# Design review: a minibinder against a GP-PDE domain-containing protein

The starting design is a helical minibinder of 77 residues that sits on a loop-rich surface of its target, a GP-PDE domain-containing protein. All structures here are modeled, and each verdict on binding is a prediction drawn from them, not a measurement.

Target sequence: MILIAHRGNINGPNIMDENKPSYIEDAIDQGYDVEIDVWLLDGKYYLGHDEPSYVVGLEFLGMKSLWIHCKNYEALQDLSQRDLNVFFHTDEDYVLTSKNYIWAYPGKLGNKHTICVMPEWGDYSIDGFAGVCSDYIGDYK

Starting design: QLSREERLASFARAYRSFRARAEFGGEEPLSDEELRMLEYYFERAGIRDPAERERIIRGLAGPEAESAFREVIRFAI

Backbone model:
Amino acid sequence: MILIAHRGNINGPNIMDENKPSYIEDAIDQGYDVEIDVWLLDGKYYLGHDEPSYVVGLEFLGMKSLWIHCKNYEALQDLSQRDLNVFFHTDEDYVLTSKNYIWAYPGKLGNKHTICVMPEWGDYSIDGFAGVCSDYIGDYK
Amino acid sequence: QLSREERLASFARAYRSFRARAEFGGEEPLSDEELRMLEYYFERAGIRDPAERERIIRGLAGPEAESAFREVIRFAI
């Protein structure tokens, strides 16, 4: 089962450190995959959920443990052409990633190709999923 | 202050309640638990404007619950 730290969180939300490059690297060093939020603006890549916050390079984005939530079309257009696992999400309960995983909102049905997102929000079972994305991903180890 | 376990239980109740409002509608006022956990969702979603928060609260308690649910819960993820 794939264990994905939401914005780098392992043991609960950490608003001050979410999407910081070093915080993400620490989660990877502990053996987790990590979901990150990425913008492309004026030729530069930025991490940040609500707004671009931390400049990063393609070497950082090339780490294989990353699940890249593109925050604007420019990021999607550029990063989807690379050997990266990327997705773009607006209003839908299910989203396809560029590596053929389904990213599913809490409480939606899934299978061996589906990532169960935030199961702790509804105390949902993770049985039968390919992986889990959570702010409390340490509880699933 | 809520323990981690109590906080997680509150997430489950509130999320399931908001999903039910979105799916089936409802005109009941939000409970105190729903209001407390909605503050958490607002922070996760980056919704800080009091007028915007009040509009979403009214939406969740009325016929626009699906739209209000998608605005706050979708962005909290």

The binder's helix 1 runs along target E120, W121 and G122, reaching Y136 and D139 at one end and P106 and Y124 at the other. Helix 2 brings binder R44 up to target E18 and D135. Helix 4 meets the target loop around D91, and the binder's last residue, I77, lies against target Y105 and V117. All three of these helices touch target W121.

Each trial makes one substitution in the parent sequence, meaning the best design so far, and is judged against it.

## 1. R74K

Binder R74, in helix 4, rests against target H89, T90 and D91 and hydrogen-bonds to the T90 backbone. The predicted affinity class for R74K is unaltered, and the parent sequence stands. Lysine gives up those contacts for a salt bridge with target D91, which may be a roughly even trade.

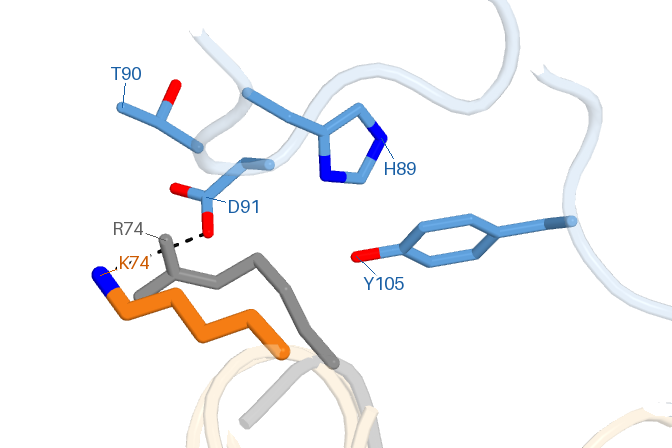
R74K beside target H89, T90, D91 and Y105, with the old side chain in gray, the new one in orange and target residues in blue. Throughout, dashed lines are the polar contacts of just the one model drawn; the discussion ignores those that don't recur across predictions.

## 2. R48V

R48 sits in a binder loop and only grazes target D50. With R48V, the binder is predicted to hold the target about as firmly, so arginine stays. Valine makes no lasting contact, while binder R44 gains a hydrogen bond to target H6. The long, charged side chain seems to add little in this design.

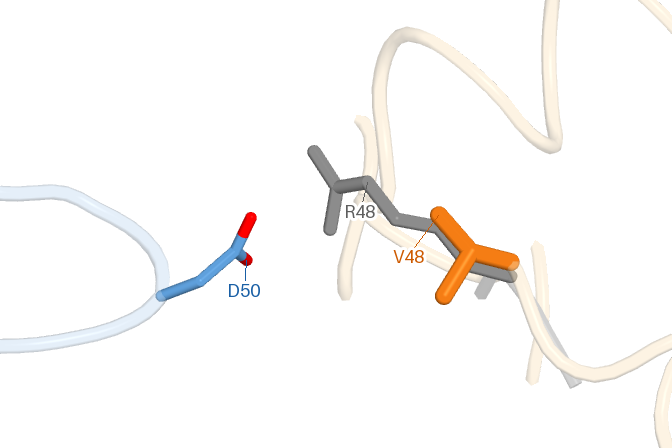
R48V with target D50.

## 3. A45I

Binder A45, in helix 2, makes only glancing contact with target D50. Predicted binding with A45I holds, and the substitution is not kept. Isoleucine is just as marginal a neighbor of D50, although the backbone of binder I77 gains a hydrogen bond to target H49. The added bulk apparently finds nothing to fill.

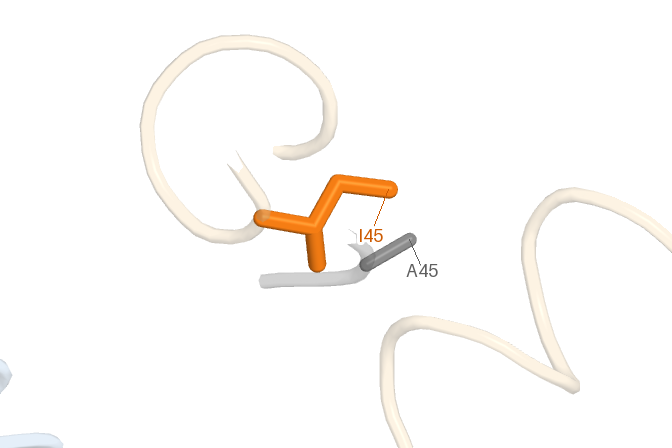
A45I, with no target residue near enough to be drawn.

## 4. F11H

In helix 1, binder F11 lies against target W121. The predicted affinity class for F11H is improved, and H11 enters the parent sequence. Histidine lies against the same tryptophan, so the contacts do not explain the gain. A smaller, more polar ring may simply be easier to accommodate here.

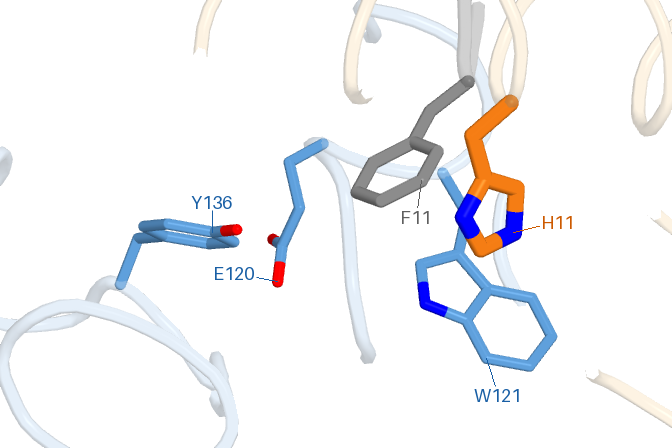
F11H among target E120, W121 and Y136.

## 5. I77W

The binder's terminal I77 nestles against target Y105, P106, M118 and W121, and its backbone hydrogen-bonds to target H6 and R7. With I77W, the binder is predicted to hold the target far less firmly, and isoleucine remains. The model cannot place this variant reliably, so there are no new contacts to interpret. A plausible cause is that the rigid indole is too large for the recess.

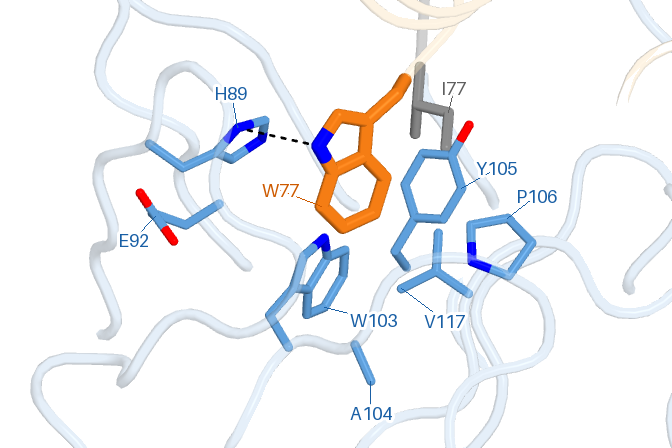
I77W with target residues including H89, W103, Y105, P106 and V117.

## 6. Y15F

Binder Y15, in helix 1, touches target P106, W121 and Y124 and hydrogen-bonds to the P106 backbone. Computed binding with Y15F worsens, so tyrosine is retained. Phenylalanine keeps the ring contacts but has no hydroxyl for the hydrogen bond, and the backbone of binder I77 also loses its bond to target R7. The hydroxyl probably helps seat the ring in this design.

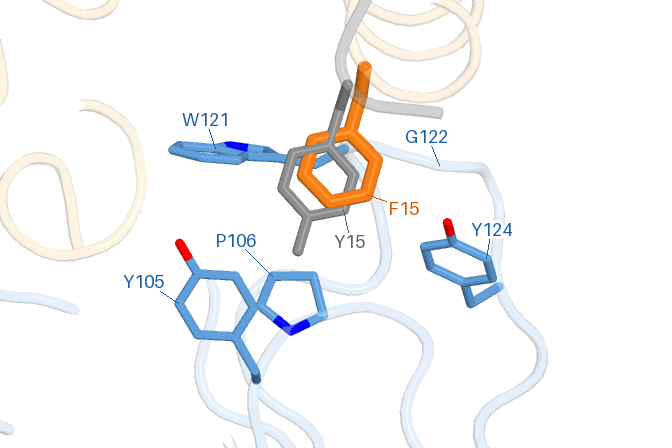
Y15F near target Y105, P106, W121, G122 and Y124.

## 7. R44T

In the current parent sequence, R44 of helix 2 forms a salt bridge with target E18 and a backbone hydrogen bond with target H49, while lying near the like charge of target R7. The predicted affinity class for R44T is severely compromised, and the variant is set aside.

Threonine bonds to target R7 through its backbone but cannot form the salt bridge. Binder Y40, R74 and I77 gain interactions with target D135, D91 and V117 respectively, while I77 loses its backbone bond to target R7. Losing the charge pair appears to cost much more than any relief from repulsion returns.

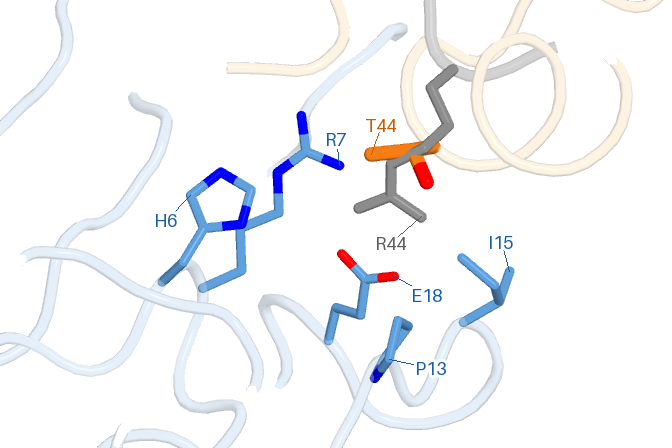
R44T with target H6, R7, P13, I15 and E18.

## 8. I77M

I77M puts a flexible, unbranched side chain at the binder's terminus, where isoleucine touches target Y105, P106, M118 and W121 and makes backbone bonds to target H6 and R7. With this substitution, the binder is expected to hold the target about as firmly, and the parent sequence is unchanged. Methionine contacts target Y105 and V117, without the backbone bonds. The contacts alone do not explain why this is tolerated, but methionine may adapt to a space that tryptophan cannot.

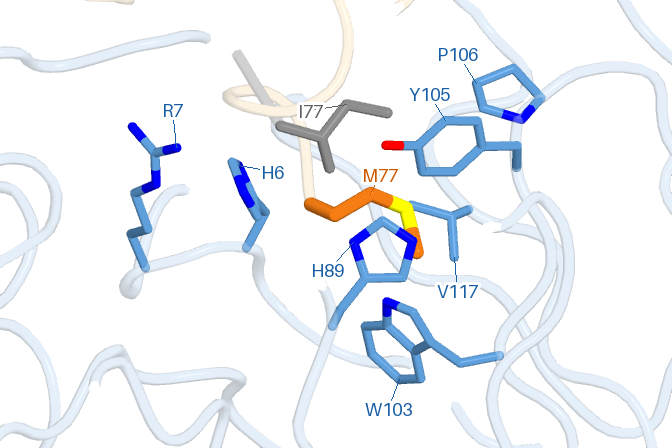
I77M with target residues including H6, R7, Y105, P106 and V117.

## 9. Y41L

Binder Y41, in helix 2, leans on target W121. Predicted binding with Y41L improves greatly, and L41 joins H11 in the parent sequence.

Leucine still meets W121, and binder M37 now reaches it too. Binder R44 gains contact with target P13 and a backbone bond to target R7. In exchange, binder L8, H11 and I77 lose touch with target E120, W121 and P106 respectively. The smaller aliphatic side chain likely lets helix 2 settle more snugly around the tryptophan.

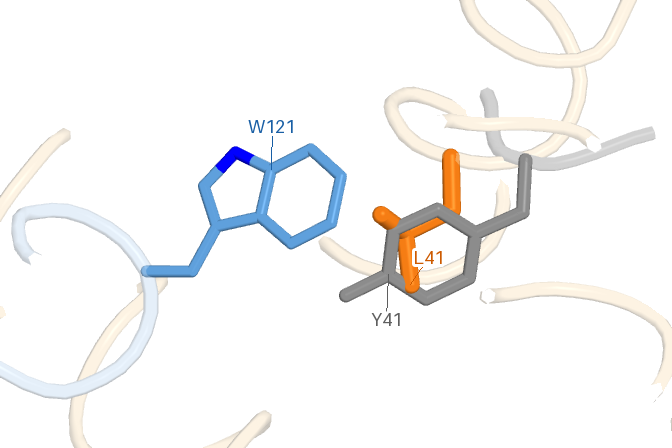
Y41L beside target W121.

## 10. R44N

Binder R44 now forms salt bridges with target E18 and D135, rests on target P13 and bonds through its backbone to target R7. The computed affinity class for R44N is sharply compromised, so arginine stays. Asparagine keeps the backbone bond and adds a side-chain hydrogen bond to target R7, and binder Y40 gains hydrogen bonds to target W121 and D135. These neutral interactions seem a poor replacement for a positive charge next to the acidic pair.

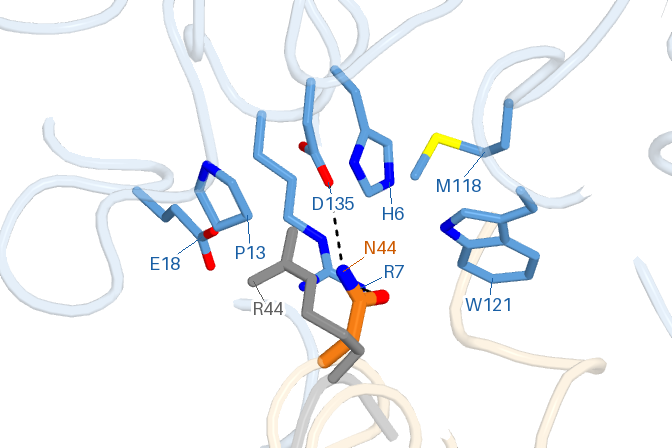
R44N with target residues including R7, P13, E18, W121 and D135.

## 11. R44W

R44W places a large aromatic ring where the binder's arginine bridges target E18 and D135. With it, the binder is predicted to hold the target much less firmly, and the substitution is dropped. Tryptophan spreads across target H6, R7, P13, E18, W121 and D135 and keeps the backbone bond to R7, while binder I77 loses its bond to target H6 and its contact with V117. Broad packing apparently cannot stand in for the charge, and the bulk may also disturb the binder's terminus.

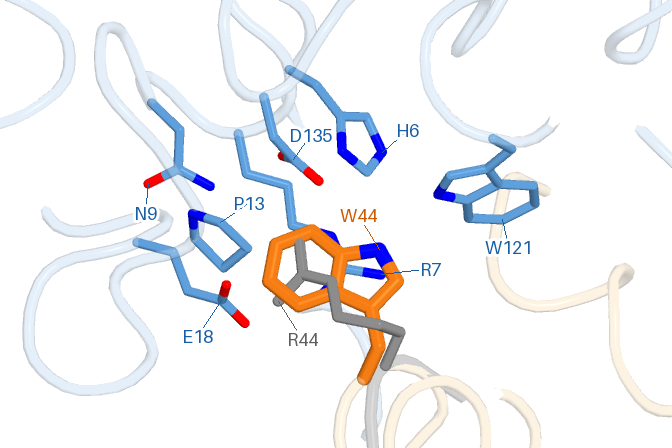
R44W among target H6, R7, N9, P13, E18, W121 and D135.

## 12. R4Y

Near the start of helix 1, binder R4 lies along target Y136 and forms a salt bridge with target D139. Modeled binding with R4Y worsens, and R4 is kept. Tyrosine preserves the Y136 contact and offers D139 a hydrogen bond. A neutral hydroxyl is probably a weaker partner for that carboxylate than arginine's charged group.

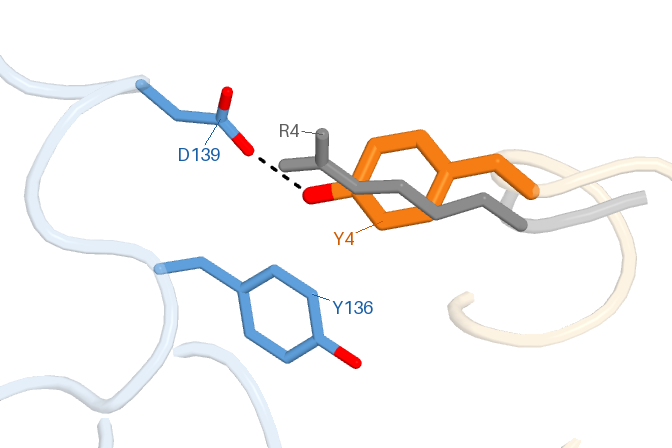
R4Y beside target Y136 and D139.

## 13. A45S

Binder A45 lies at the fringe of target H49 and D50. The predicted affinity class for A45S is compromised, leaving the parent sequence as it is. Serine brushes the same residues, so the contacts give no explanation. Since isoleucine is tolerated in trial 3, the cause may be serine's polarity or its weaker tendency to form a helix, though the two trials have different parent sequences.

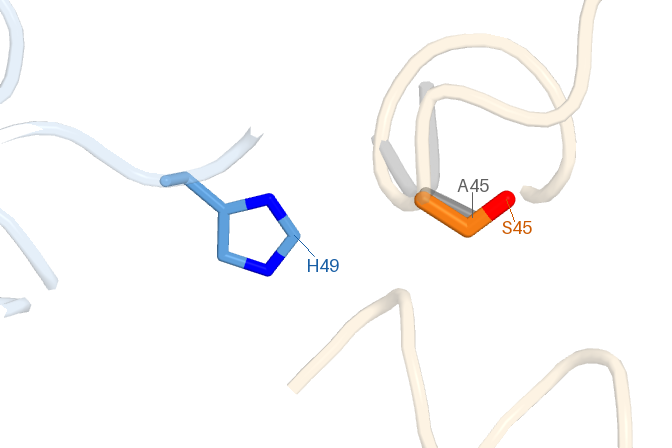
A45S near target H49.

## 14. R70G

Binder R70, in helix 4, forms a salt bridge with target D93 and a hydrogen bond to the backbone of target D91. With R70G, the binder is predicted to hold the target about as firmly, and the substitution is not carried forward. Glycine has no persistent contact with the target. Unlike those of binder R44, these polar interactions seem to bring little net benefit, perhaps because water satisfies the same groups nearly as well.

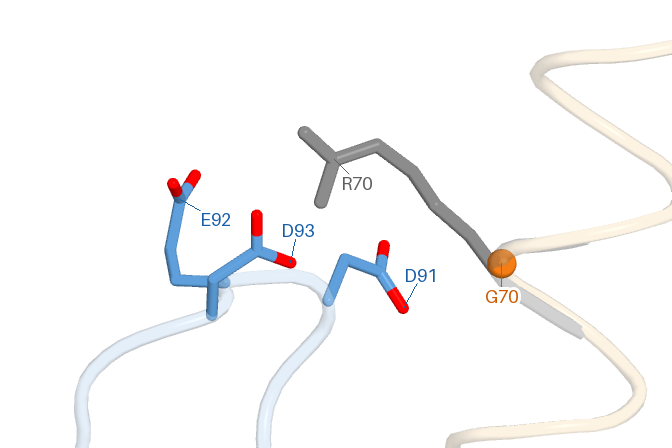
R70G with target D91, E92 and D93.

## 15. R19E

In helix 1, binder R19 touches target G107 and hydrogen-bonds to target Y124, with the positive charge of target K108 nearby. Predicted binding with R19E improves, and E19 joins H11 and L41 in the parent sequence.

Glutamate keeps the bond to Y124 and removes the like-charge pairing, which is a likely source of the gain even though no salt bridge to K108 appears. Binder L8, Y15 and E43 also pick up contacts with target E120, G122 and I15 respectively. Binder Y15 loses its hydrogen bond to the target P106 backbone, so that bond is evidently not needed in every setting.

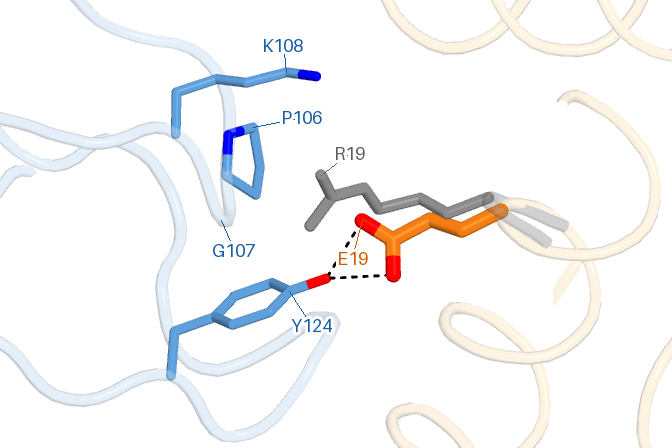
R19E near target P106, G107, K108 and Y124.

## 16. L41F

L41F returns an aromatic ring to the helix 2 position where the binder's leucine meets target W121. The predicted affinity class is compromised, so leucine remains. Phenylalanine also touches W121, but binder L8, A12 and I73 lose contact with target E120, D123 and W121 respectively. New hydrogen bonds, from binder R74 to the target T90 backbone and from the binder I77 backbone to target R7, do not make up the difference. With both tyrosine and phenylalanine behind leucine, the ring itself looks like the poorer fit.

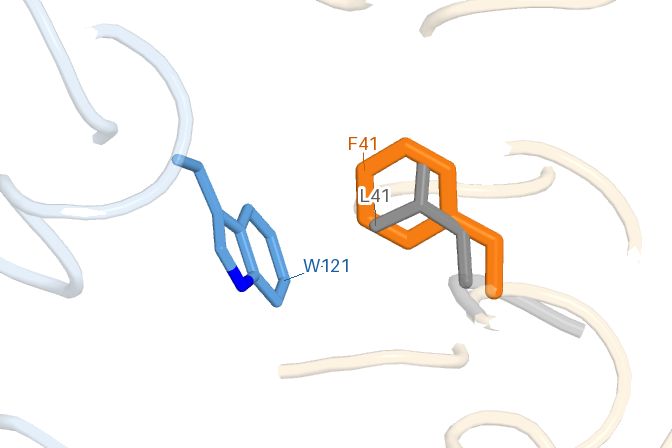
L41F beside target W121.

## 17. R44W

This time R44W is made in the parent sequence carrying E19, where binder R44 still pairs with target E18 and D135 and rests on P13. With tryptophan, the binder is again predicted to hold the target far less firmly, and arginine is retained. The ring contacts target H6, R7, M118 and W121 and hydrogen-bonds to D135, and the backbone bond to R7 persists. Binder A12, Y15 and E43 lose contact with target D123, G122 and I15 respectively. The missing charge remains the simplest explanation for every result at this position.

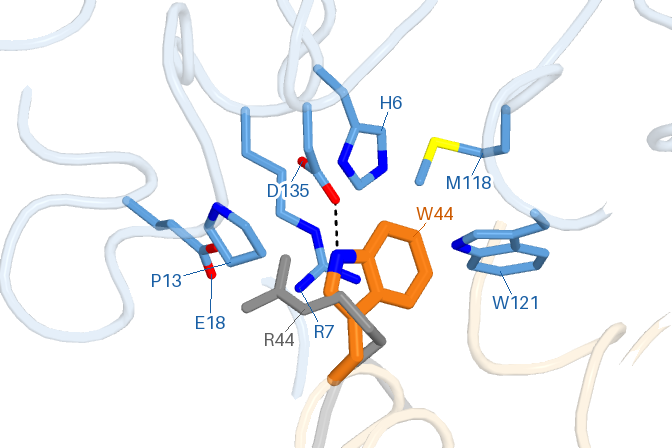
R44W among target H6, R7, P13, E18, M118, W121 and D135.

## 18. R4F

R4F sets a nonpolar ring where the binder's arginine lies on target Y136 and pairs with D139. Computed binding worsens, and the parent sequence stands. Phenylalanine keeps the Y136 contact but offers D139 nothing, and binder L8 slips off target E120. Together with R4Y, this suggests that the salt bridge adds something aromatic packing cannot supply.

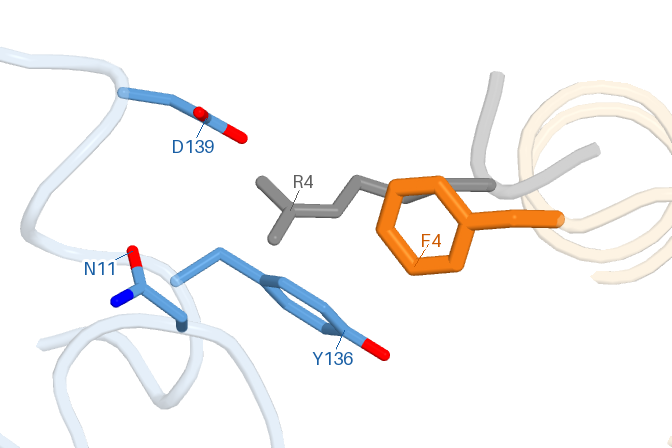
R4F with target N11, Y136 and D139.

## 19. Y15E

Binder Y15 now sits among target P106, W121, G122 and Y124. The predicted affinity class for Y15E is heavily compromised, and tyrosine stays. Glutamate still touches W121, G122 and Y124 and hydrogen-bonds to Y124, but it no longer reaches P106. Binder A12 and R16 lose contact with target D123 and Y124 respectively, while binder I77 gains contact with target H89. A carboxylate is probably costly to bury in this largely nonpolar patch, and it covers less of it than a ring does.

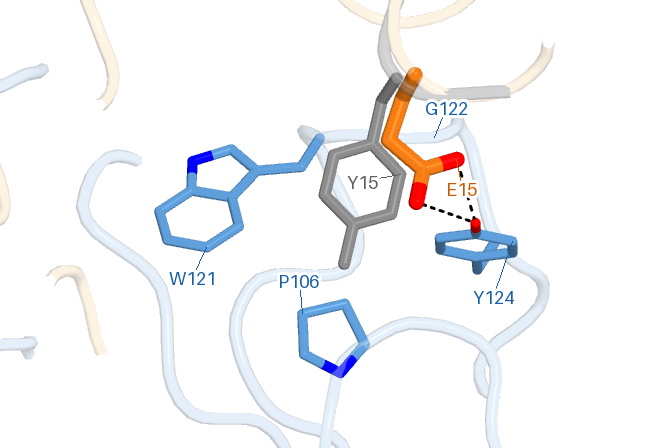
Y15E among target P106, W121, G122 and Y124.

## The final design

The best design of the series is F11H/R19E/Y41L. It is predicted to bind far better than the starting design, and its interface is modeled with confidence.

Final sequence: QLSREERLASHARAYRSFEARAEFGGEEPLSDEELRMLEYLFERAGIRDPAERERIIRGLAGPEAESAFREVIRFAI

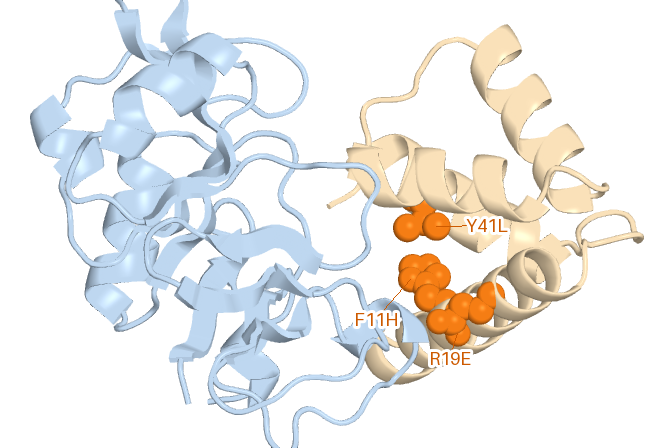
The whole final complex, with the target in pale blue, the binder in pale orange and the side chains changed by F11H/R19E/Y41L as orange spheres.

## What this target wants from a binder

The predictions favor a binder that surrounds target W121 with well-fitted nonpolar side chains and matches the charges around it. At binder position 41 they favor leucine over tyrosine or phenylalanine. At position 44 they strongly favor arginine, paired with target E18 and D135, over every neutral replacement tried. Position 15 does best with tyrosine against target P106, W121 and Y124, and position 77 takes a medium-sized hydrophobic residue, isoleucine or methionine, beside target Y105 and V117.

Elsewhere on helix 1, the predictions favor arginine at position 4 to pair with target D139, histidine over phenylalanine at 11, and glutamate over arginine at 19, near target K108. Binder positions 48, 70 and 74 look more forgiving, although each is tested with only one substitution.

The largest predicted losses, and so the changes to avoid first, come from replacing binder R44 with a neutral residue, putting glutamate at 15 or putting tryptophan at 77. Aromatic rings at 4 or 41, phenylalanine at 15 and serine at 45 carry smaller but clear penalties. Throughout, the predictions favor suitable charge and shape over simply touching more of the target.